Nanobody variants against a Staphylococcus aureus acetyltransferase

The binder covers a patch of strands and neighbouring loops on a GNAT family acetyltransferase from Staphylococcus aureus. It is a nanobody with three binding loops, CDR1, CDR2 and CDR3.

Target sequence: MENIEHNYLNNGGQFWLAINNHQNIVGTIGLIRLDNNMSALKKMFVDKGYRNLKIGKKLLDKVIMTCKEQNIDGIYLGTIDKFISAQYFYSNNGFREIKRGDLPSSFPKLDVDNRFYYRNLKD

Starting binder sequence: QVQLQESGGGLVQAGGSLRLSCTTSGFISEADTISWFRQAPGEEREFVGAIILLVDYTDYADSVKGRFTISRDNAKNTFYLQMNSLKTEDTAVYYCAKAPRLTLSKRAEDWDYWGQGTQVTVSS

Backbone model:
Amino acid sequence: MENIEHNYLNNGGQFWLAINNHQNIVGTIGLIRLDNNMSALKKMFVDKGYRNLKIGKKLLDKVIMTCKEQNIDGIYLGTIDKFISAQYFYSNNGFREIKRGDLPSSFPKLDVDNRFYYRNLKD
Amino acid sequence: QVQLQESGGGLVQAGGSLRLSCTTSGFISEADTISWFRQAPGEEREFVGAIILLVDYTDYADSVKGRFTISRDNAKNTFYLQMNSLKTEDTAVYYCAKAPRLTLSKRAEDWDYWGQGTQVTVSS
Repeated sequence: MENIEHNYLNNGGQFWLAINNHQNIVGTIGLIRLDNNMSALKKMFVDKGYRNLKIGKKLLDKVIMTCKEQNIDGIYLGTIDKFISAQYFYSNNGFREIKRGDLPSSFPKLDVDNRFYYRNLKD
Repeated sequence: QVQLQESGGGLVQAGGSLRLSCTTSGFISEADTISWFRQAPGEEREFVGAIILLVDYTDYADSVKGRFTISRDNAKNTFYLQMNSLKTEDTAVYYCAKAPRLTLSKRAEDWDYWGQGTQVTVSS
């Protein structure tokens, strides 16, 4: 039903779009490369009407598959403490919470994020 | 109330370049989509391209791909259409438009807010 497109940005970033039959984007997820074969998730969004269709997990699975193909060793992300469902989603998908001080220096600064997660992909 | 205003149109020789601007007033969310359309006399509005602000992704009509580029000035809420290698068939009134959703629709009726348009004339 939904089609997931994988695209590259000129700056080396990557993104995936979940697109419905009406050409509306109902989900996004972005990935940027960091130093030392690490990466960061950015711009995760799932349209309110599509949350029951596991679009977020489908998008994340595509990212993880691409990361393994590209020999990326891990994925960092930030979110805010008020987004409880996002925190639950990441914990259920192999991410563990880390402290801000555990972020690599190449992780992009975001003013609002106060909860951080990491998933190891080496194995 | 979001207002859109195009500028930068004019007369240009074929093979030339022109840059159009779309100045926005009011708030533009990353969940919005900005597009360019064009309309030649007696024709329907034709999709030219769009920018998905959330992921900074641009999509273009096949007829302009490789010649036109959409960009954004983050500091000014201004969107640009850079038009290179212009052809006489690019002659049209150019419009910028906004949808308050993420969309790649090429149908003019799926876009909610429109500018007044700016004329581009490409002479041979």

The target's strands contribute residues such as L9, F15, I19 and T28, while its loops supply Q23, N24, I25, K43 and F45. Numbering is sequential along each chain, and all edits are to the binder. Every structure and effect described here comes from computational prediction rather than measurement.

Problem: Tell me what L104T, in CDR3, does to affinity for the target.

Solution: It lowers predicted affinity. L104 rests against target I25 and shares a backbone hydrogen bond with target Q23. The threonine variant cannot be placed reliably, perhaps because a shorter, more polar side chain covers I25 poorly. Leucine stays.

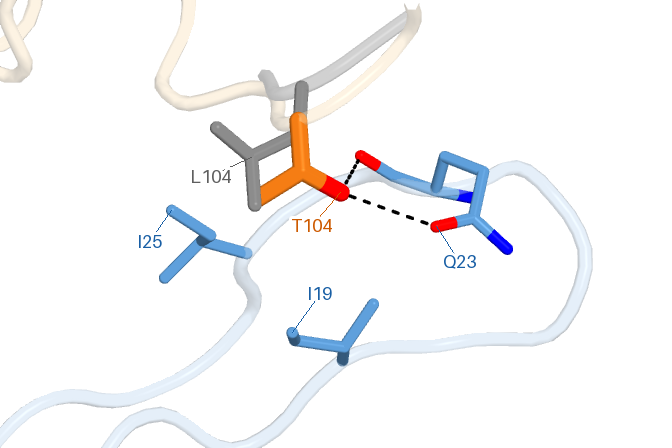
L104T beside target I19, Q23 and I25, with the old side chain gray, the new one orange and target residues blue. The close-ups each come from a single predicted structure, whose polar contacts are dashed; the text follows the consensus of the predictions, so the two can differ.

Problem: What happens to binding when the binder carries L102Y in CDR3?

Solution: Predicted binding deteriorates sharply. L102 lies against target I25 and F45, its backbone hydrogen-bonded to that of I25. Tyrosine yields no dependable model, and its rigid ring and hydroxyl may suit this nonpolar spot badly. The edit is dropped.

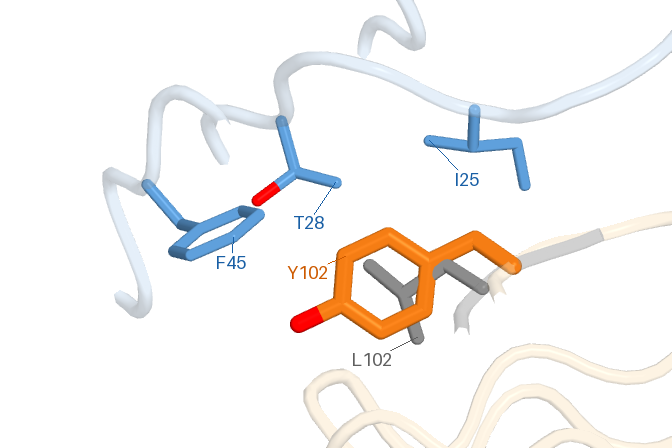
L102Y with target I25, T28 and F45.

Problem: Identify the impact of R101H, in CDR3, on binding strength.

Solution: Computed binding strength is essentially unaffected. Arginine and histidine each only graze target N24, suggesting that neither contributes much. The starting binder remains the best design so far.

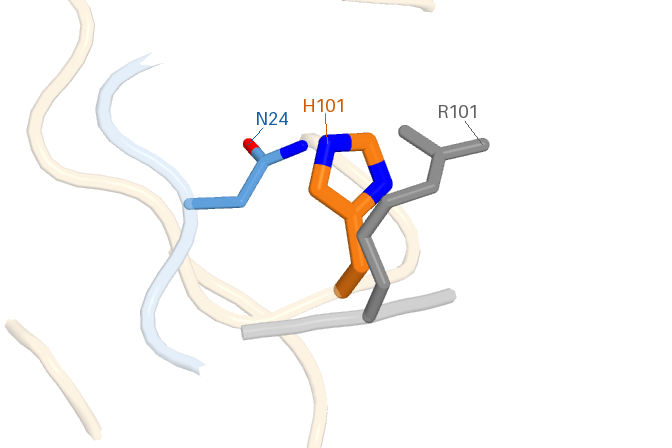
R101H near target N24.

Problem: Do V55Q in CDR2 and T103W in CDR3 together give better affinity than the best design so far has?

Solution: No, predicted affinity is much poorer. V55 sits against target F15 and T28, while T103 hydrogen-bonds to target N24 and the backbone of Q23. The variant's placement is uncertain. Added polarity at 55 or bulk in place of the hydroxyl at 103 could be responsible, and neither edit is kept.

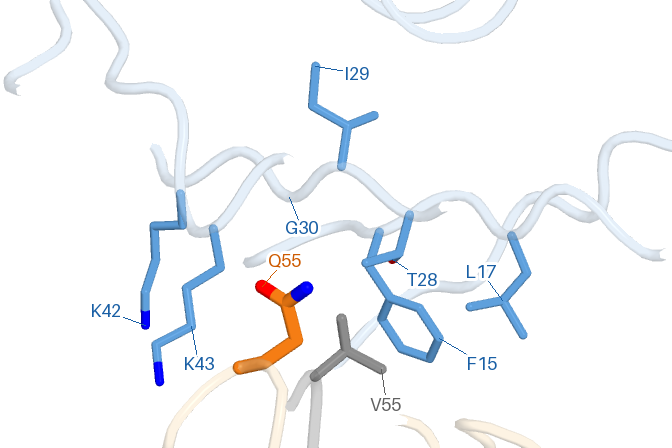
V55Q among target residues including F15, T28 and K43.

Problem: Is the variant with L54W, in CDR2, worse at binding than the best design so far?

Solution: No, it is predicted to be far better. L54 contacts target T28, K43 and F45. Tryptophan retains that packing and adds hydrogen bonds to T28 and the backbone of K43. A broad ring bearing an NH donor plausibly suits this partly polar surface. This variant becomes the best design so far.

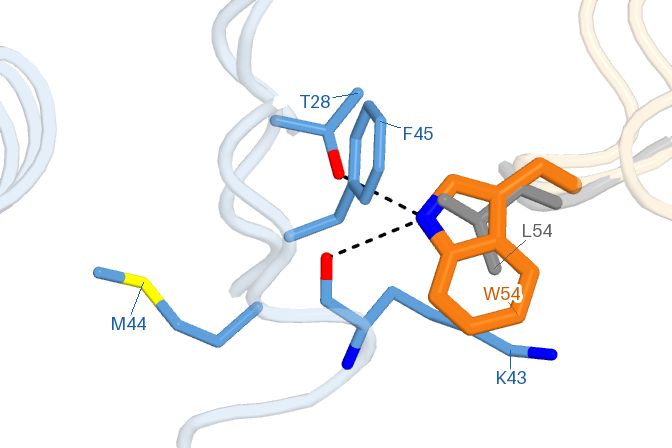
L54W with target T28, K43, M44 and F45.

Problem: Does D56I, in CDR2, leave binding unchanged?

Solution: No, predicted binding goes down steeply. D56 only brushes target L9, and the isoleucine variant has no trustworthy placement, so the contacts do not explain the loss. Aspartate stays.

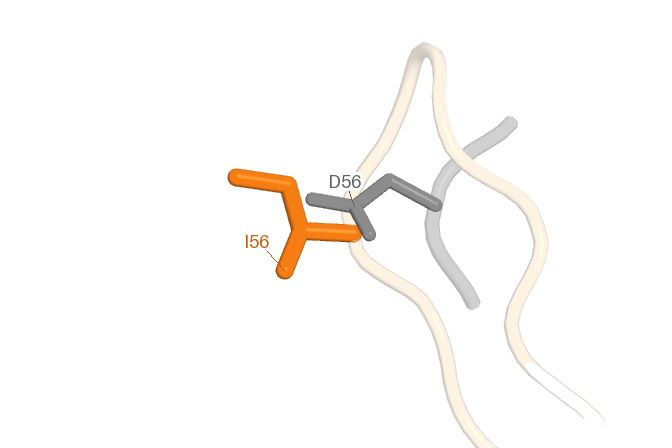
D56I, with no target residue close enough to be drawn.

Problem: Tell me what W54R does to affinity for the target.

Solution: It lowers modelled affinity. Arginine still touches target F45 and hydrogen-bonds to K43 through its own backbone, but it loses tryptophan's packing and hydrogen bonds at T28 and K43. Although binder V55 regains contact with T28, a flexible, charged chain appears to be a poor substitute for the ring. W54 is retained.

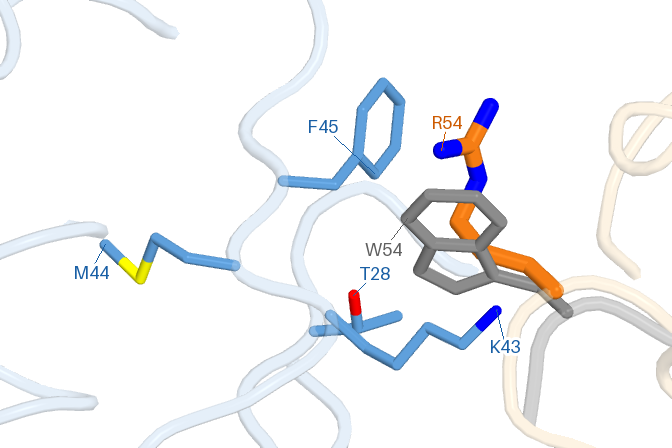
W54R with target T28, K43, M44 and F45.

Problem: What happens to binding when the binder carries I52V in CDR2 along with L104D?

Solution: Binding is expected to deteriorate greatly. Position 52 touches target I25 with either side chain. Aspartate at 104 keeps the backbone bond to target Q23 but loses the contacts leucine makes in this design with I19 and I25. That points to lost nonpolar packing, though the edits are not tested separately. Both are dropped.

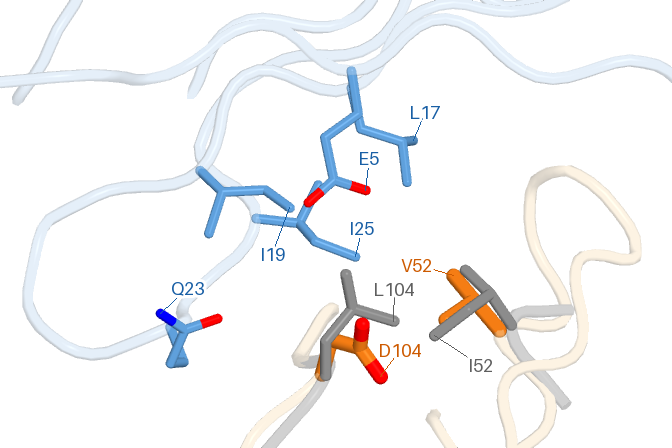
L104D and I52V with target residues including I19, Q23 and I25.

Problem: Identify the impact of T103E on binding strength.

Solution: Predicted binding strength decreases markedly. Threonine nestles against target N24 and hydrogen-bonds to it and to Q23, whereas glutamate merely skims I25. The backbone bonds from binder L102 to target I25 and from binder L104 to target Q23 also vanish. T103 therefore seems to hold this stretch of CDR3 in register, and it stays.

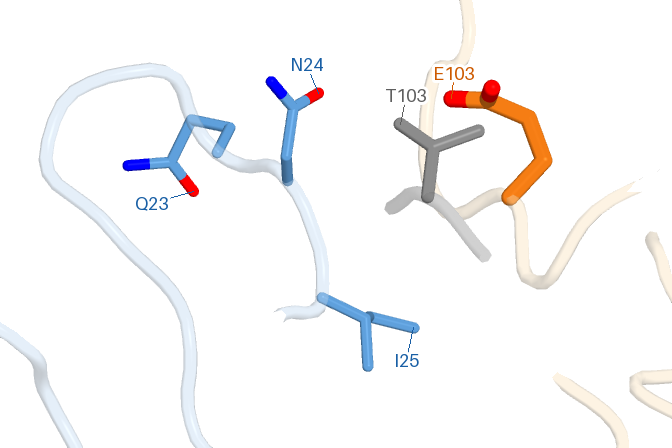
T103E beside target Q23, N24 and I25.

Problem: Does E30I in CDR1, combined with V55Y, give better affinity than the best design so far has?

Solution: No, computed affinity is far poorer. Beforehand, E30 forms a salt bridge with target K43 and V55 touches target F15. Afterwards, the complex cannot be modelled with confidence. Lost charge pairing, crowding by tyrosine or both may be the cause. Neither edit is carried forward.

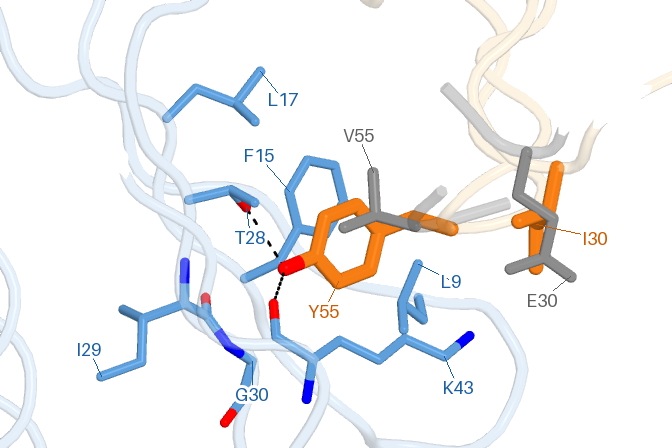
V55Y and E30I with target residues including F15, T28 and K43.

Problem: With W54 now present, is the L102Y variant worse at binding than the best design so far?

Solution: Yes, it is again predicted to be far worse. Leucine's contacts with target I25 and F45 give way to an uncertain placement. Tryptophan at 54 apparently cannot compensate for tyrosine here, so L102 remains.

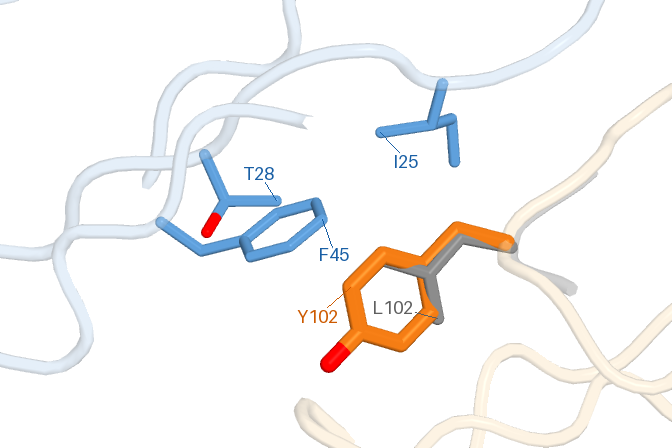
L102Y shown against target I25, T28 and F45.

Problem: Does L102F leave binding unchanged?

Solution: No, modelled binding goes down. Phenylalanine preserves the backbone bond to target I25 and the packing against I25 and F45, so the contacts alone do not explain the decline. The loss is milder than with tyrosine, suggesting that the ring carries one cost and the hydroxyl another. The edit is dropped.

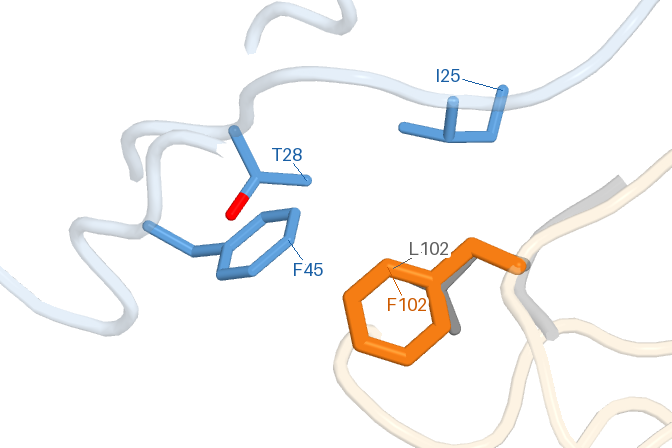
L102F with target I25, T28 and F45.

Problem: Tell me what W54Y and R101N together do to affinity.

Solution: They lower predicted affinity substantially, leaving no reliable bound arrangement. W54 engages target T28, K43 and F45, while R101 hardly reaches target N24. Since position 101 tolerates histidine, losing tryptophan is the likelier cause, but this pair cannot establish that. Neither edit is kept.

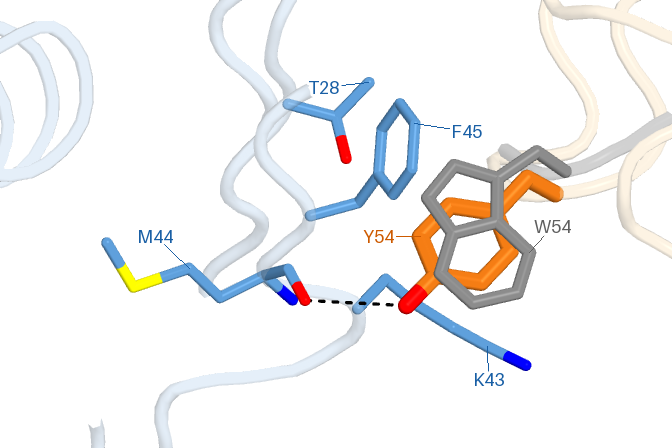
W54Y with target T28, K43, M44 and F45.

Problem: What happens to binding when the binder carries L102M?

Solution: Binding is predicted to improve. Methionine keeps leucine's backbone bond to target I25 and its packing against I25 and F45, and it also reaches T28. Its flexible, unbranched chain may settle where rings fit awkwardly. The gain comes even though binder E30 loses its salt bridge to target K43. This is now the best design so far.

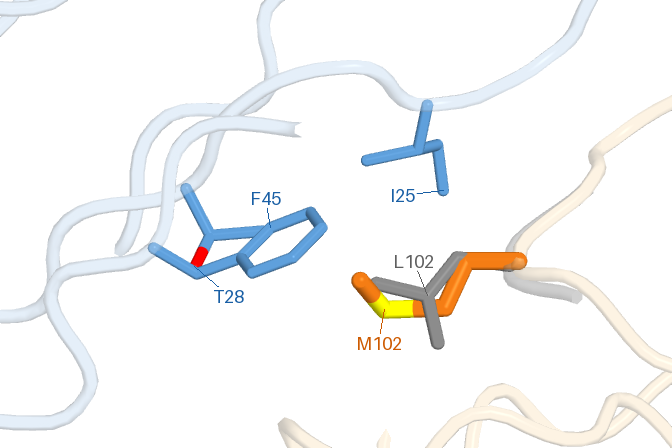
L102M with target I25, T28 and F45.

Problem: Identify the impact of I52M plus M102Q on binding strength.

Solution: Computed binding strength decreases greatly. I52 and M102 both lean on target I25, with M102 also covering T28 and F45, but the variant's contacts cannot be assigned with confidence. Glutamine is about as long as methionine, so its polarity is a plausible culprit, although I52M may contribute. Both edits are dropped.

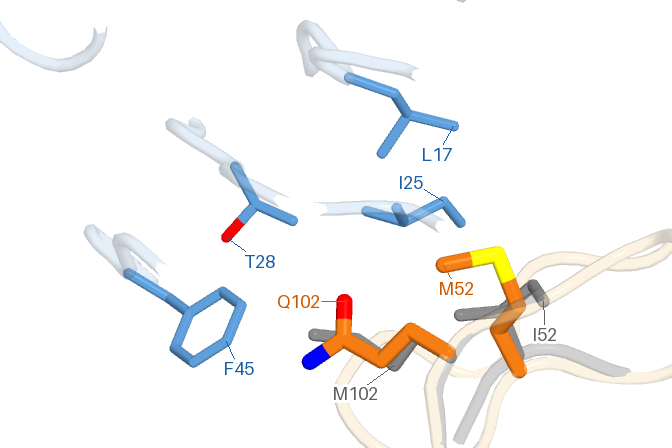
M102Q and I52M laid onto the earlier design's pose, with target L17, I25, T28 and F45.

Problem: Does A31M in CDR1, together with V55L, give better affinity than the best design so far has?

Solution: Yes, predicted affinity is better. A31 makes no consistent contact, whereas methionine reaches target F45. Leucine at 55 keeps valine's contact with target F15 and adds T28, while binder Y57 shifts from target N7 to L9. Both longer side chains may extend the nonpolar packing, but their shares cannot be separated. Both are carried forward.

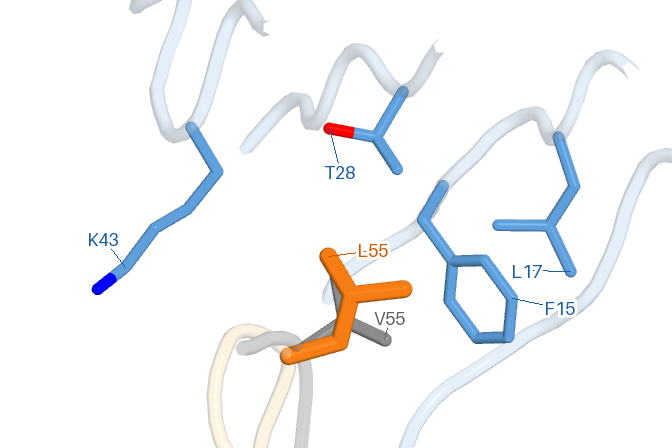
V55L with target F15, L17, T28 and K43.

The best design overall carries A31M, L54W, V55L and L102M. Its interface is modelled with confidence, and it is predicted to bind far better than the starting binder.

Final binder sequence: QVQLQESGGGLVQAGGSLRLSCTTSGFISEMDTISWFRQAPGEEREFVGAIILWLDYTDYADSVKGRFTISRDNAKNTFYLQMNSLKTEDTAVYYCAKAPRMTLSKRAEDWDYWGQGTQVTVSS

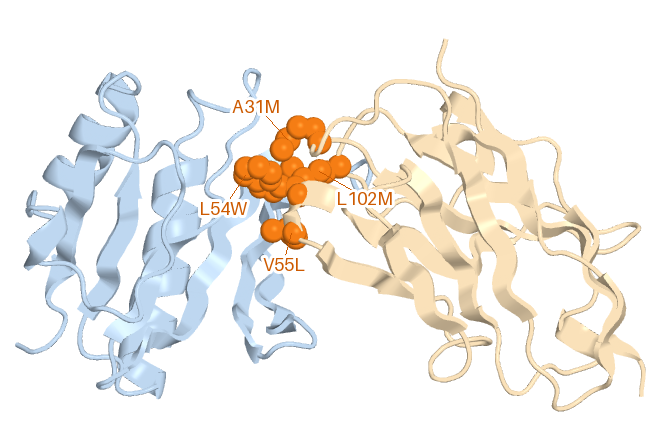
The whole final complex, with the target pale blue, the binder pale orange and side chains that differ from the start as orange spheres.

Against this target, the predictions favor nonpolar packing supported by well-placed hydrogen bonds. The clearest preferences are tryptophan at binder position 54, against target T28, K43 and F45, and flexible methionine at 102, against target I25, T28 and F45. Small, hydrogen-bonding threonine at 103 appears to align CDR3 with the target loop from Q23 to I25, while leucine at 104 covers target I19 and I25. Binder M31 and L55 are favored as a pair.

The predictions disfavor aromatic rings at 102, arginine at 54, glutamate at 103 and short polar side chains at 104. They also disfavor replacing D56 with isoleucine, a reminder that a residue can matter even when it makes little contact with the target.